The target is a PadR-family DNA-binding transcriptional regulator from Alphaproteobacteria, or possibly one domain of it. Its site combines helical residues, including Y23, K27, P41, Y45, R110 and M117, with loop residues such as P65, R66 and K67.

Target sequence: MFAQGDLRFVVLKLISDKPSHGYEIIKAIEDRLAGAYSPSPGVVYPTLTLLEELGQIRVQEADGPRKLFAITPEGEAALDQNRGLVDTIFGRIAEINERHGGGPAPQIVRAMENLKMALRIRLSRGPLNADQVAAIASTLDDAAKAVEDS

Starting binder sequence: SKREEVKEILRILVRILRRIVPESEAERFRNRWEDFLNLPDLSDELLEDVQYDIIMMFKDILREEIERNQ

Predicted starting complex, target first:
Amino acid sequence: MFAQGDLRFVVLKLISDKPSHGYEIIKAIEDRLAGAYSPSPGVVYPTLTLLEELGQIRVQEADGPRKLFAITPEGEAALDQNRGLVDTIFGRIAEINERHGGGPAPQIVRAMENLKMALRIRLSRGPLNADQVAAIASTLDDAAKAVEDS
Amino acid sequence: SKREEVKEILRILVRILRRIVPESEAERFRNRWEDFLNLPDLSDELLEDVQYDIIMMFKDILREEIERNQ
């Protein structure tokens, strides 16, 4: 998990690397963290607004509804002035990526998120009886065994 | 309102996804954007940007699903 100020620099650095749309930033952060963290639009879009208000990014192509954000000289200066912090943040990102196996393939991350949502959907339909609890638990235990043996 | 237009687009895209990807993946997509769209004080300009981003993320999900099944 990032401190709020950390996300600003992550977003700014990603835009410095490549002019980006909001959804691309969301996906890039998720990919860099190997799915360990997926920032919500409710966090990313206010961060983009803040960076724009600070003059650190600007809309490069505003033709139609598509906003492509690019870094400004002020944004480059902010990254340079905070290089030690930025390096620390991305060092932590690299560690998190490494722990999640740099390496859980995006397919594995996606499967885990789908499993979590499947449980939420099932529980929203009503309470489980003992047989249903046992069946779900058995399925999960079998999956854990299969993962260990793979 | 622009907010309701974007919410309707989201509902349509979720309906399409439910026919193509697992139910849980479609619900994760819906929850991500619906929670945001329920926030107060979203300007129409921001909502247009978000509408575009929702559509592009939908396309990415479809592309990944097609690749997974190849």

The binder is a 70-residue miniprotein that meets the target with its second and third helices. All structures and outcomes here are computed, so real binding may differ. Every substitution is in the binder, and each design is compared with the working design, the best so far, initially the starting binder.

Problem: What does D53E, in helix 3, do?

Solution: Predicted binding is about the same, so D53 stays. The aspartate hydrogen-bonds to target Y45 and the backbone of target Y23. The longer glutamate keeps these bonds and adds one to target G22's backbone, but the binder shifts, trading contacts elsewhere.

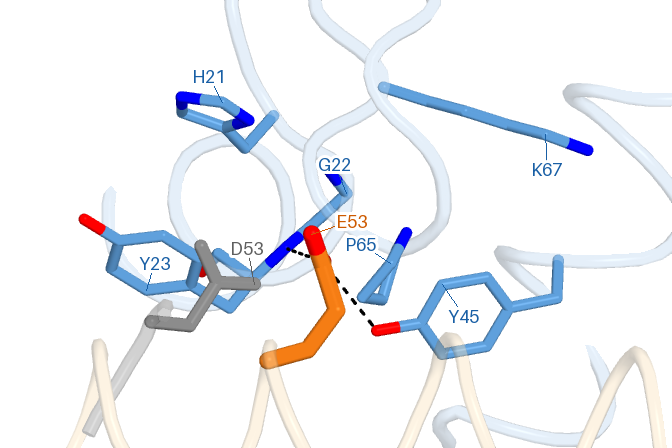
D53E near target G22, Y23 and Y45, with the old side chain gray, the new one orange and target residues blue. Here and below, any dashes link polar atoms that lie close in one sampled model; some don't hold up in repeat predictions, and the text doesn't count them.

Problem: How does P22R/E27R, in a loop and helix 2, fare?

Solution: No real change is predicted, and neither is kept. P22 only grazes target N114, and arginine finds no lasting partner there. Position 27 loses target M117 but still touches I121, suggesting that its charge matters little.

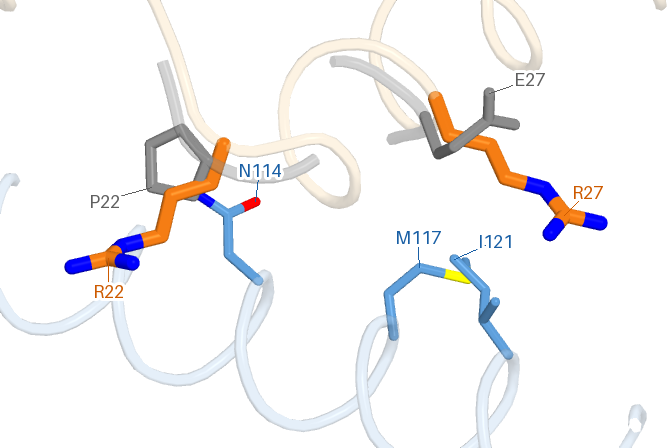
P22R/E27R with target N114, M117 and I121.

Problem: What follows from F36E in helix 2?

Solution: The design is predicted to bind far worse and is dropped. F36 lies against target P41, G42 and Y45, whereas the variant has no reliable docking arrangement. A charged carboxylate is probably a poor replacement for a ring on this largely nonpolar patch.

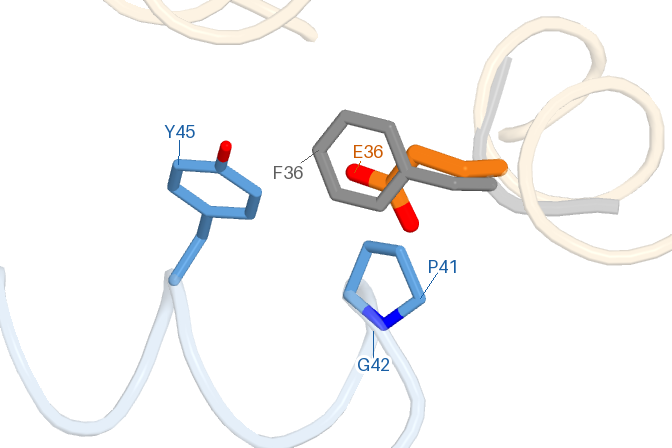
F36E laid onto the earlier design's pose, with target P41, G42 and Y45.

Problem: What is the effect of D60G in helix 3?

Solution: Predicted binding hardly moves, and D60 remains. At this stage it only brushes target Y23 and K27, so removing its side chain apparently costs little.

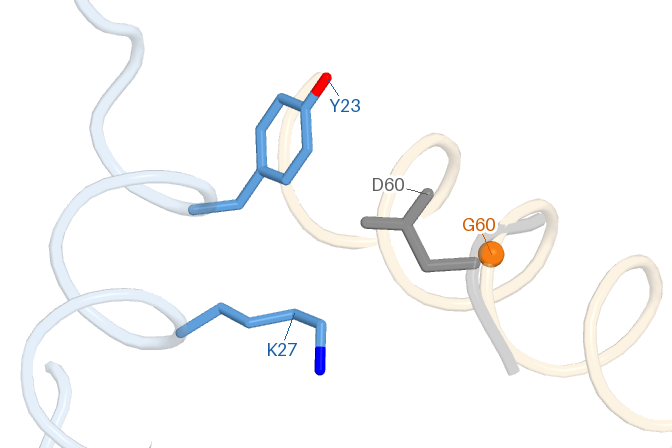
D60G beside target Y23 and K27.

Problem: How does S24H/R28W/D53Q, spanning helices 2 and 3, compare?

Solution: It is predicted to bind far worse and is discarded. S24 sits against target N114, M117 and A118, R28 touches target E113, and D53 bonds to target Y23 and Y45. The variant cannot be placed confidently. Bulky rings may crowd the target helix, or the lost charge at 53 may matter.

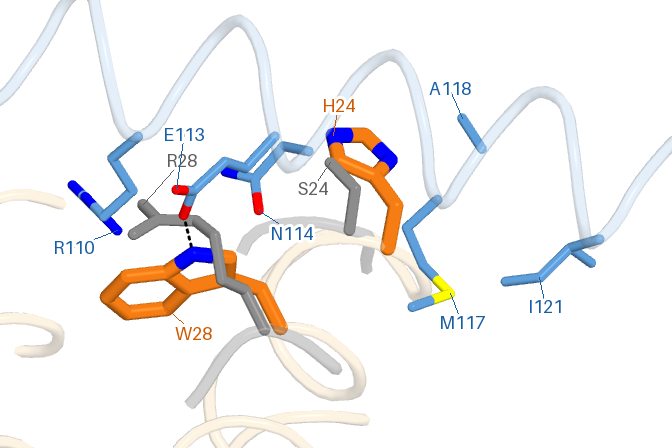
S24H and R28W with target E113, N114, M117 and A118.

Problem: What happens with D49N/M56E in helix 3?

Solution: This pair is predicted to bind better and becomes the working design. Position 49 trades its salt bridge with target K67 for a hydrogen bond to target P65's backbone. Position 56 still rests on target Y23 but now also pairs with target R66. An acid plausibly suits this basic loop, though neither substitution is tested alone.

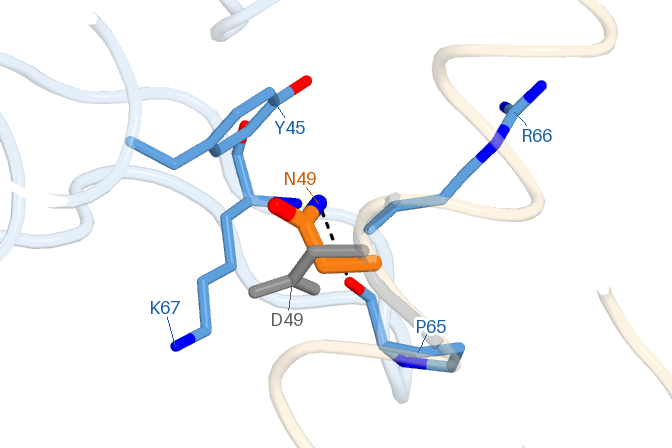
D49N with target P65, R66 and K67.

Problem: Where does R28Y/D53T/D60V, in helices 2 and 3, lead?

Solution: The model expects far worse binding, so it is set aside. The working design has R28 against target E113, D53 bonded to target Y23 and Y45, and D60 now paired with target K27. The variant has no dependable placement. Losing both acids may hurt, as may putting β-branched residues in a helix.

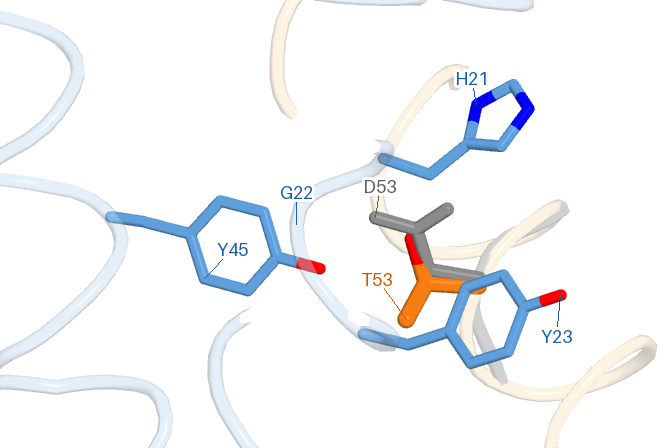
D53T laid onto the earlier design's pose, with target G22, Y23 and Y45.

Problem: What does M57R/R68L do in helix 3?

Solution: It is predicted to bind far worse and is not kept. M57 packs against target I26, while arginine merely skims target Y23 and K27, whose positive charge may repel it. Leucine at 68 loses contact with target R110, and binder D53 loses its bond to target Y23's backbone. Either substitution could be responsible.

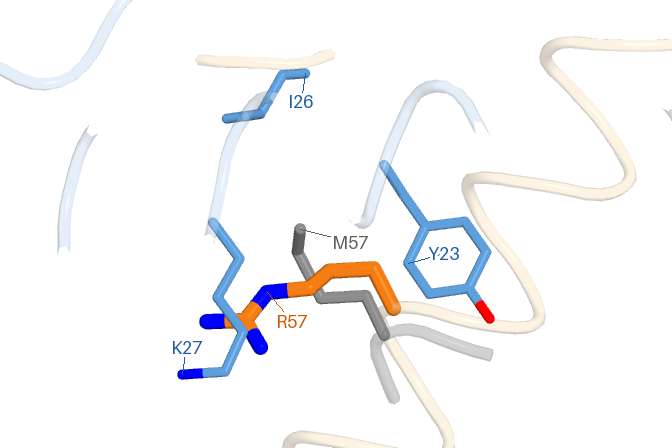
M57R near target Y23, I26 and K27.

Problem: How does I16D/E23A/D41G, in helix 1, helix 2 and a loop, turn out?

Solution: Predicted binding is essentially level, and the working design stands. Positions 16 and 41 make no lasting target contact before or after. Alanine at 23 gives up a salt bridge to target R125 and most contact with I121, so these seem dispensable.

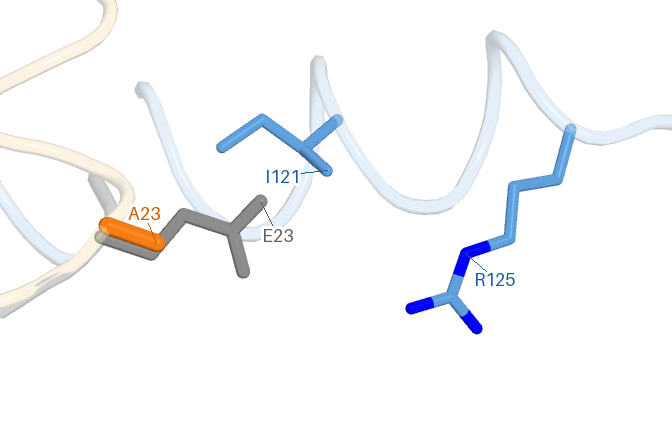
E23A with target I121 and R125.

Problem: What comes of W33F in helix 2?

Solution: The design is predicted to bind far worse, so W33 stays. Tryptophan spans target I26, P41 and Y45, and with phenylalanine the binder cannot be docked reliably. An aromatic ring alone seems insufficient, perhaps because only the larger indole fills this space.

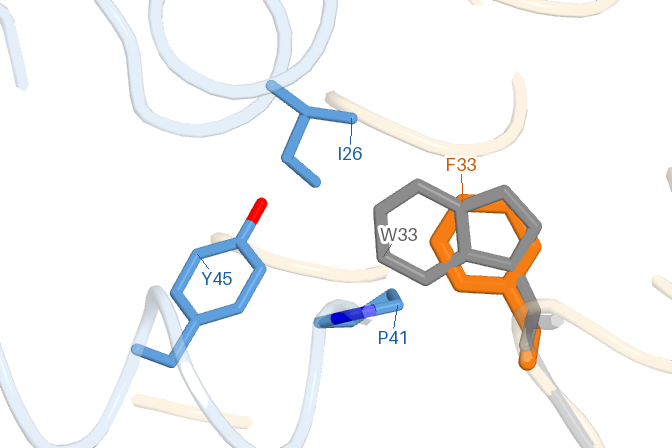
W33F laid onto the earlier design's pose, with target I26, P41 and Y45.

Problem: How does R32L/R68E, in helices 2 and 3, perform?

Solution: It is predicted to bind worse and is left behind. Leucine keeps position 32 against target P41 but cannot hydrogen-bond to target S38 as arginine does. Glutamate at 68 removes a like charge near target R110 yet forms no steady contact. Packing on target P65 and Y45 also thins, and the cause is not isolated.

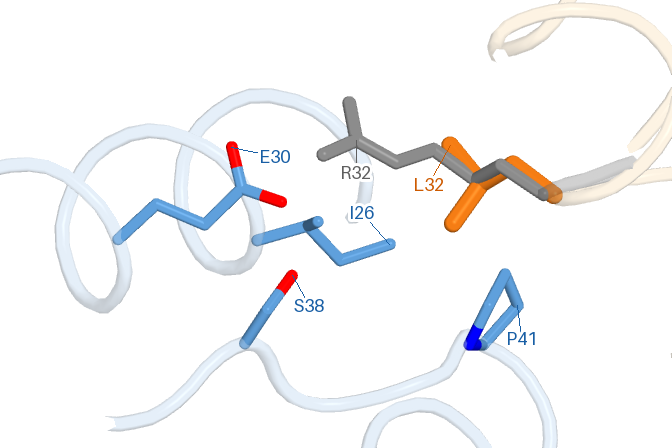
R32L with target S38 and P41.

Problem: What is the result of S24G/E25D/M57E, in helices 2 and 3?

Solution: This design is predicted to bind better and takes over as the working design. Glycine gives up most of serine's packing around target N114 and M117. D25 keeps the salt bridge to target R110 and adds a hydrogen bond to N114. Position 57 moves from target I26 to Y23, which binder D60 now hydrogen-bonds, while binder N49 switches its bond to target K67's backbone. Smaller side chains may let helix 2 settle differently, but the credit cannot be divided.

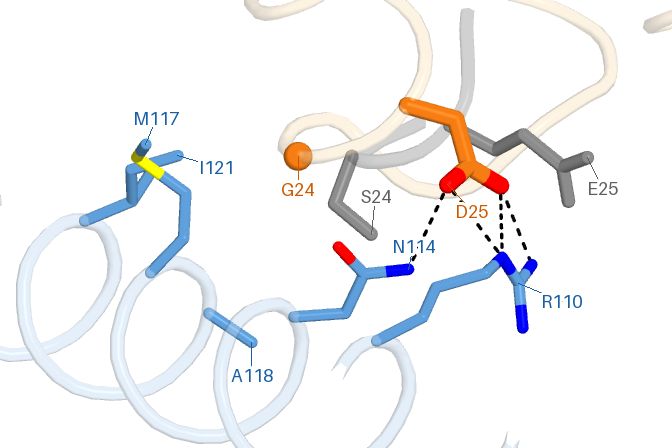
S24G and E25D with target R110, N114 and M117.

Problem: What does E56D change in helix 3?

Solution: The design is predicted to bind better, and D56 is carried forward. E56 by now only packs against target Y23 and R66; aspartate keeps the Y23 contact and restores the R66 salt bridge. Binder D53 gains a bond to target G22's backbone, and binder E64 pairs again with target K27. With charge unchanged, the shorter side chain probably fits better.

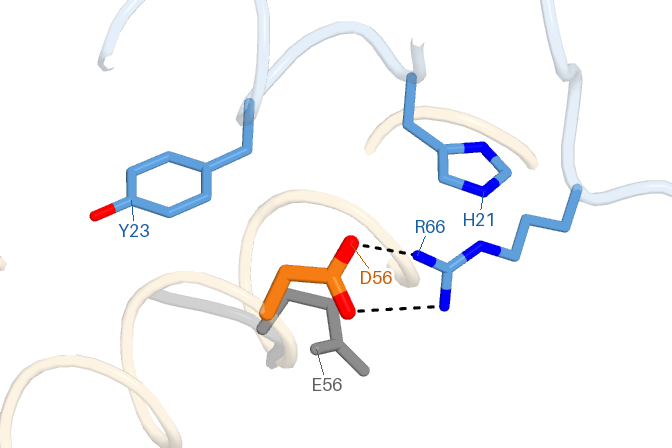
E56D with target H21, Y23 and R66.

Problem: How does R28K/D56E/D60N, in helices 2 and 3, fare?

Solution: Far worse binding is predicted, and none is kept. Position 28 swaps its hydrogen bond to target N114 for a salt bridge with target E30, while N60 preserves the contacts with target Y23. Returning to E56 loses the target R66 salt bridge, and binder D53 releases target G22. That reverses the previous gain and probably explains part of the drop.

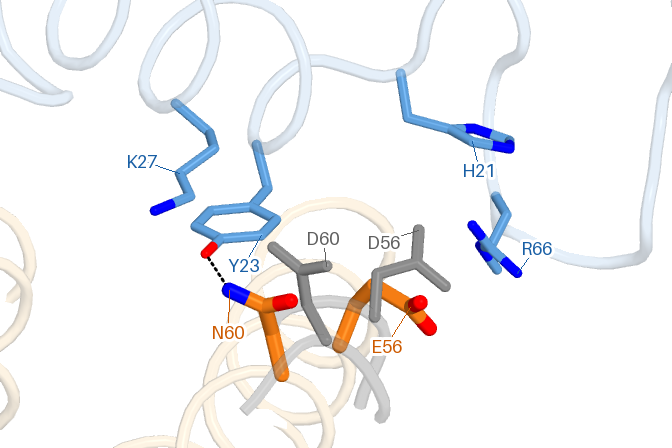
D56E and D60N with target Y23, K27 and R66.

Problem: What happens with E27Q/E45D, in helices 2 and 3?

Solution: Predicted binding is about unchanged, so the working design remains. Glutamine touches target M117 just as glutamate does. The shorter aspartate at 45 loses the salt bridge to target K67.

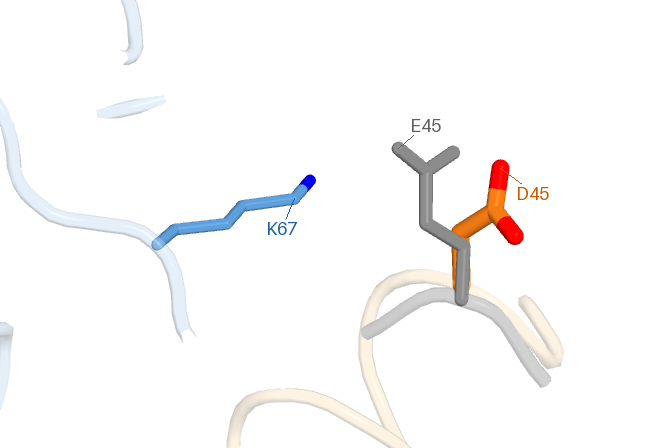
E45D beside target K67.

Problem: What does E45D do alone?

Solution: No meaningful difference is predicted, and E45 stays. Contact with target K67 again disappears, suggesting that this salt bridge adds little.

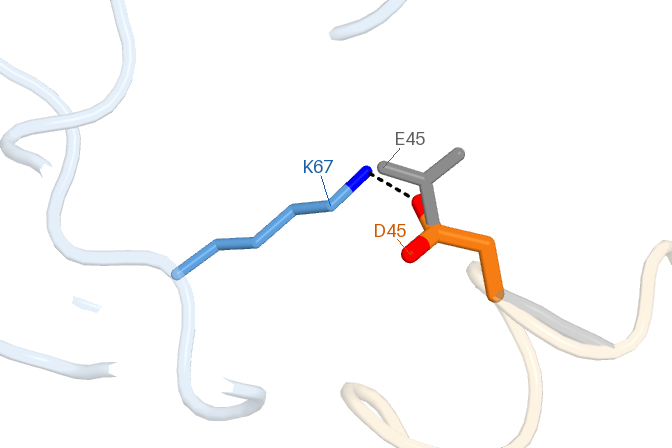
The single substitution E45D with target K67.

The best design overall carries S24G/E25D/D49N/M56D/M57E. It is predicted to bind far better than the start, with a confidently modelled interface.

Final binder sequence: SKREEVKEILRILVRILRRIVPEGDAERFRNRWEDFLNLPDLSDELLENVQYDIIDEFKDILREEIERNQ

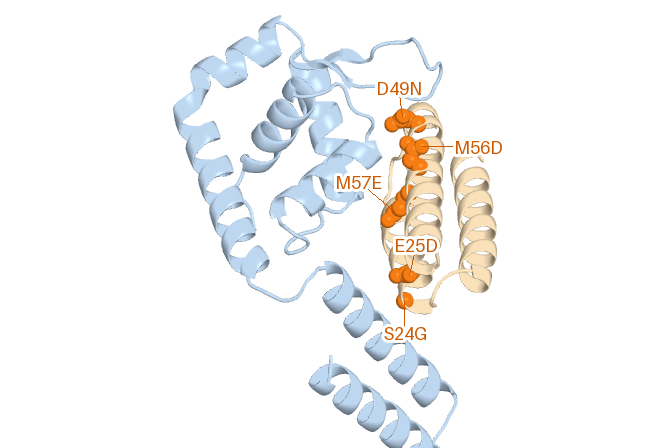
The final complex, with the target pale blue, the binder pale orange and side chains that differ from the start as orange spheres.

The predictions favor large aromatic residues on the target's P41 and Y45 patch, namely tryptophan at binder position 33 and phenylalanine at 36. They also favor an acidic face on helix 3, especially the short D56 beside target R66. An acid at 53 bonds to target Y23 and Y45, with aspartate and glutamate faring alike.

With less certainty, because they are only changed in combination, the predictions favor N49 at the target's K67 loop, E57 against target Y23, small G24 and D25 near target N114 and R110, and retention of R28 and R32. Binder positions 22, 23, 27 and 45 appear tolerant of the replacements tried.

The clearest things to avoid are a smaller ring at 33 and an acid at 36. Bulky rings at 24 or 28, neutral residues at 53, arginine at 57 and replacement of R68 are also suspect, though each appears only alongside other substitutions.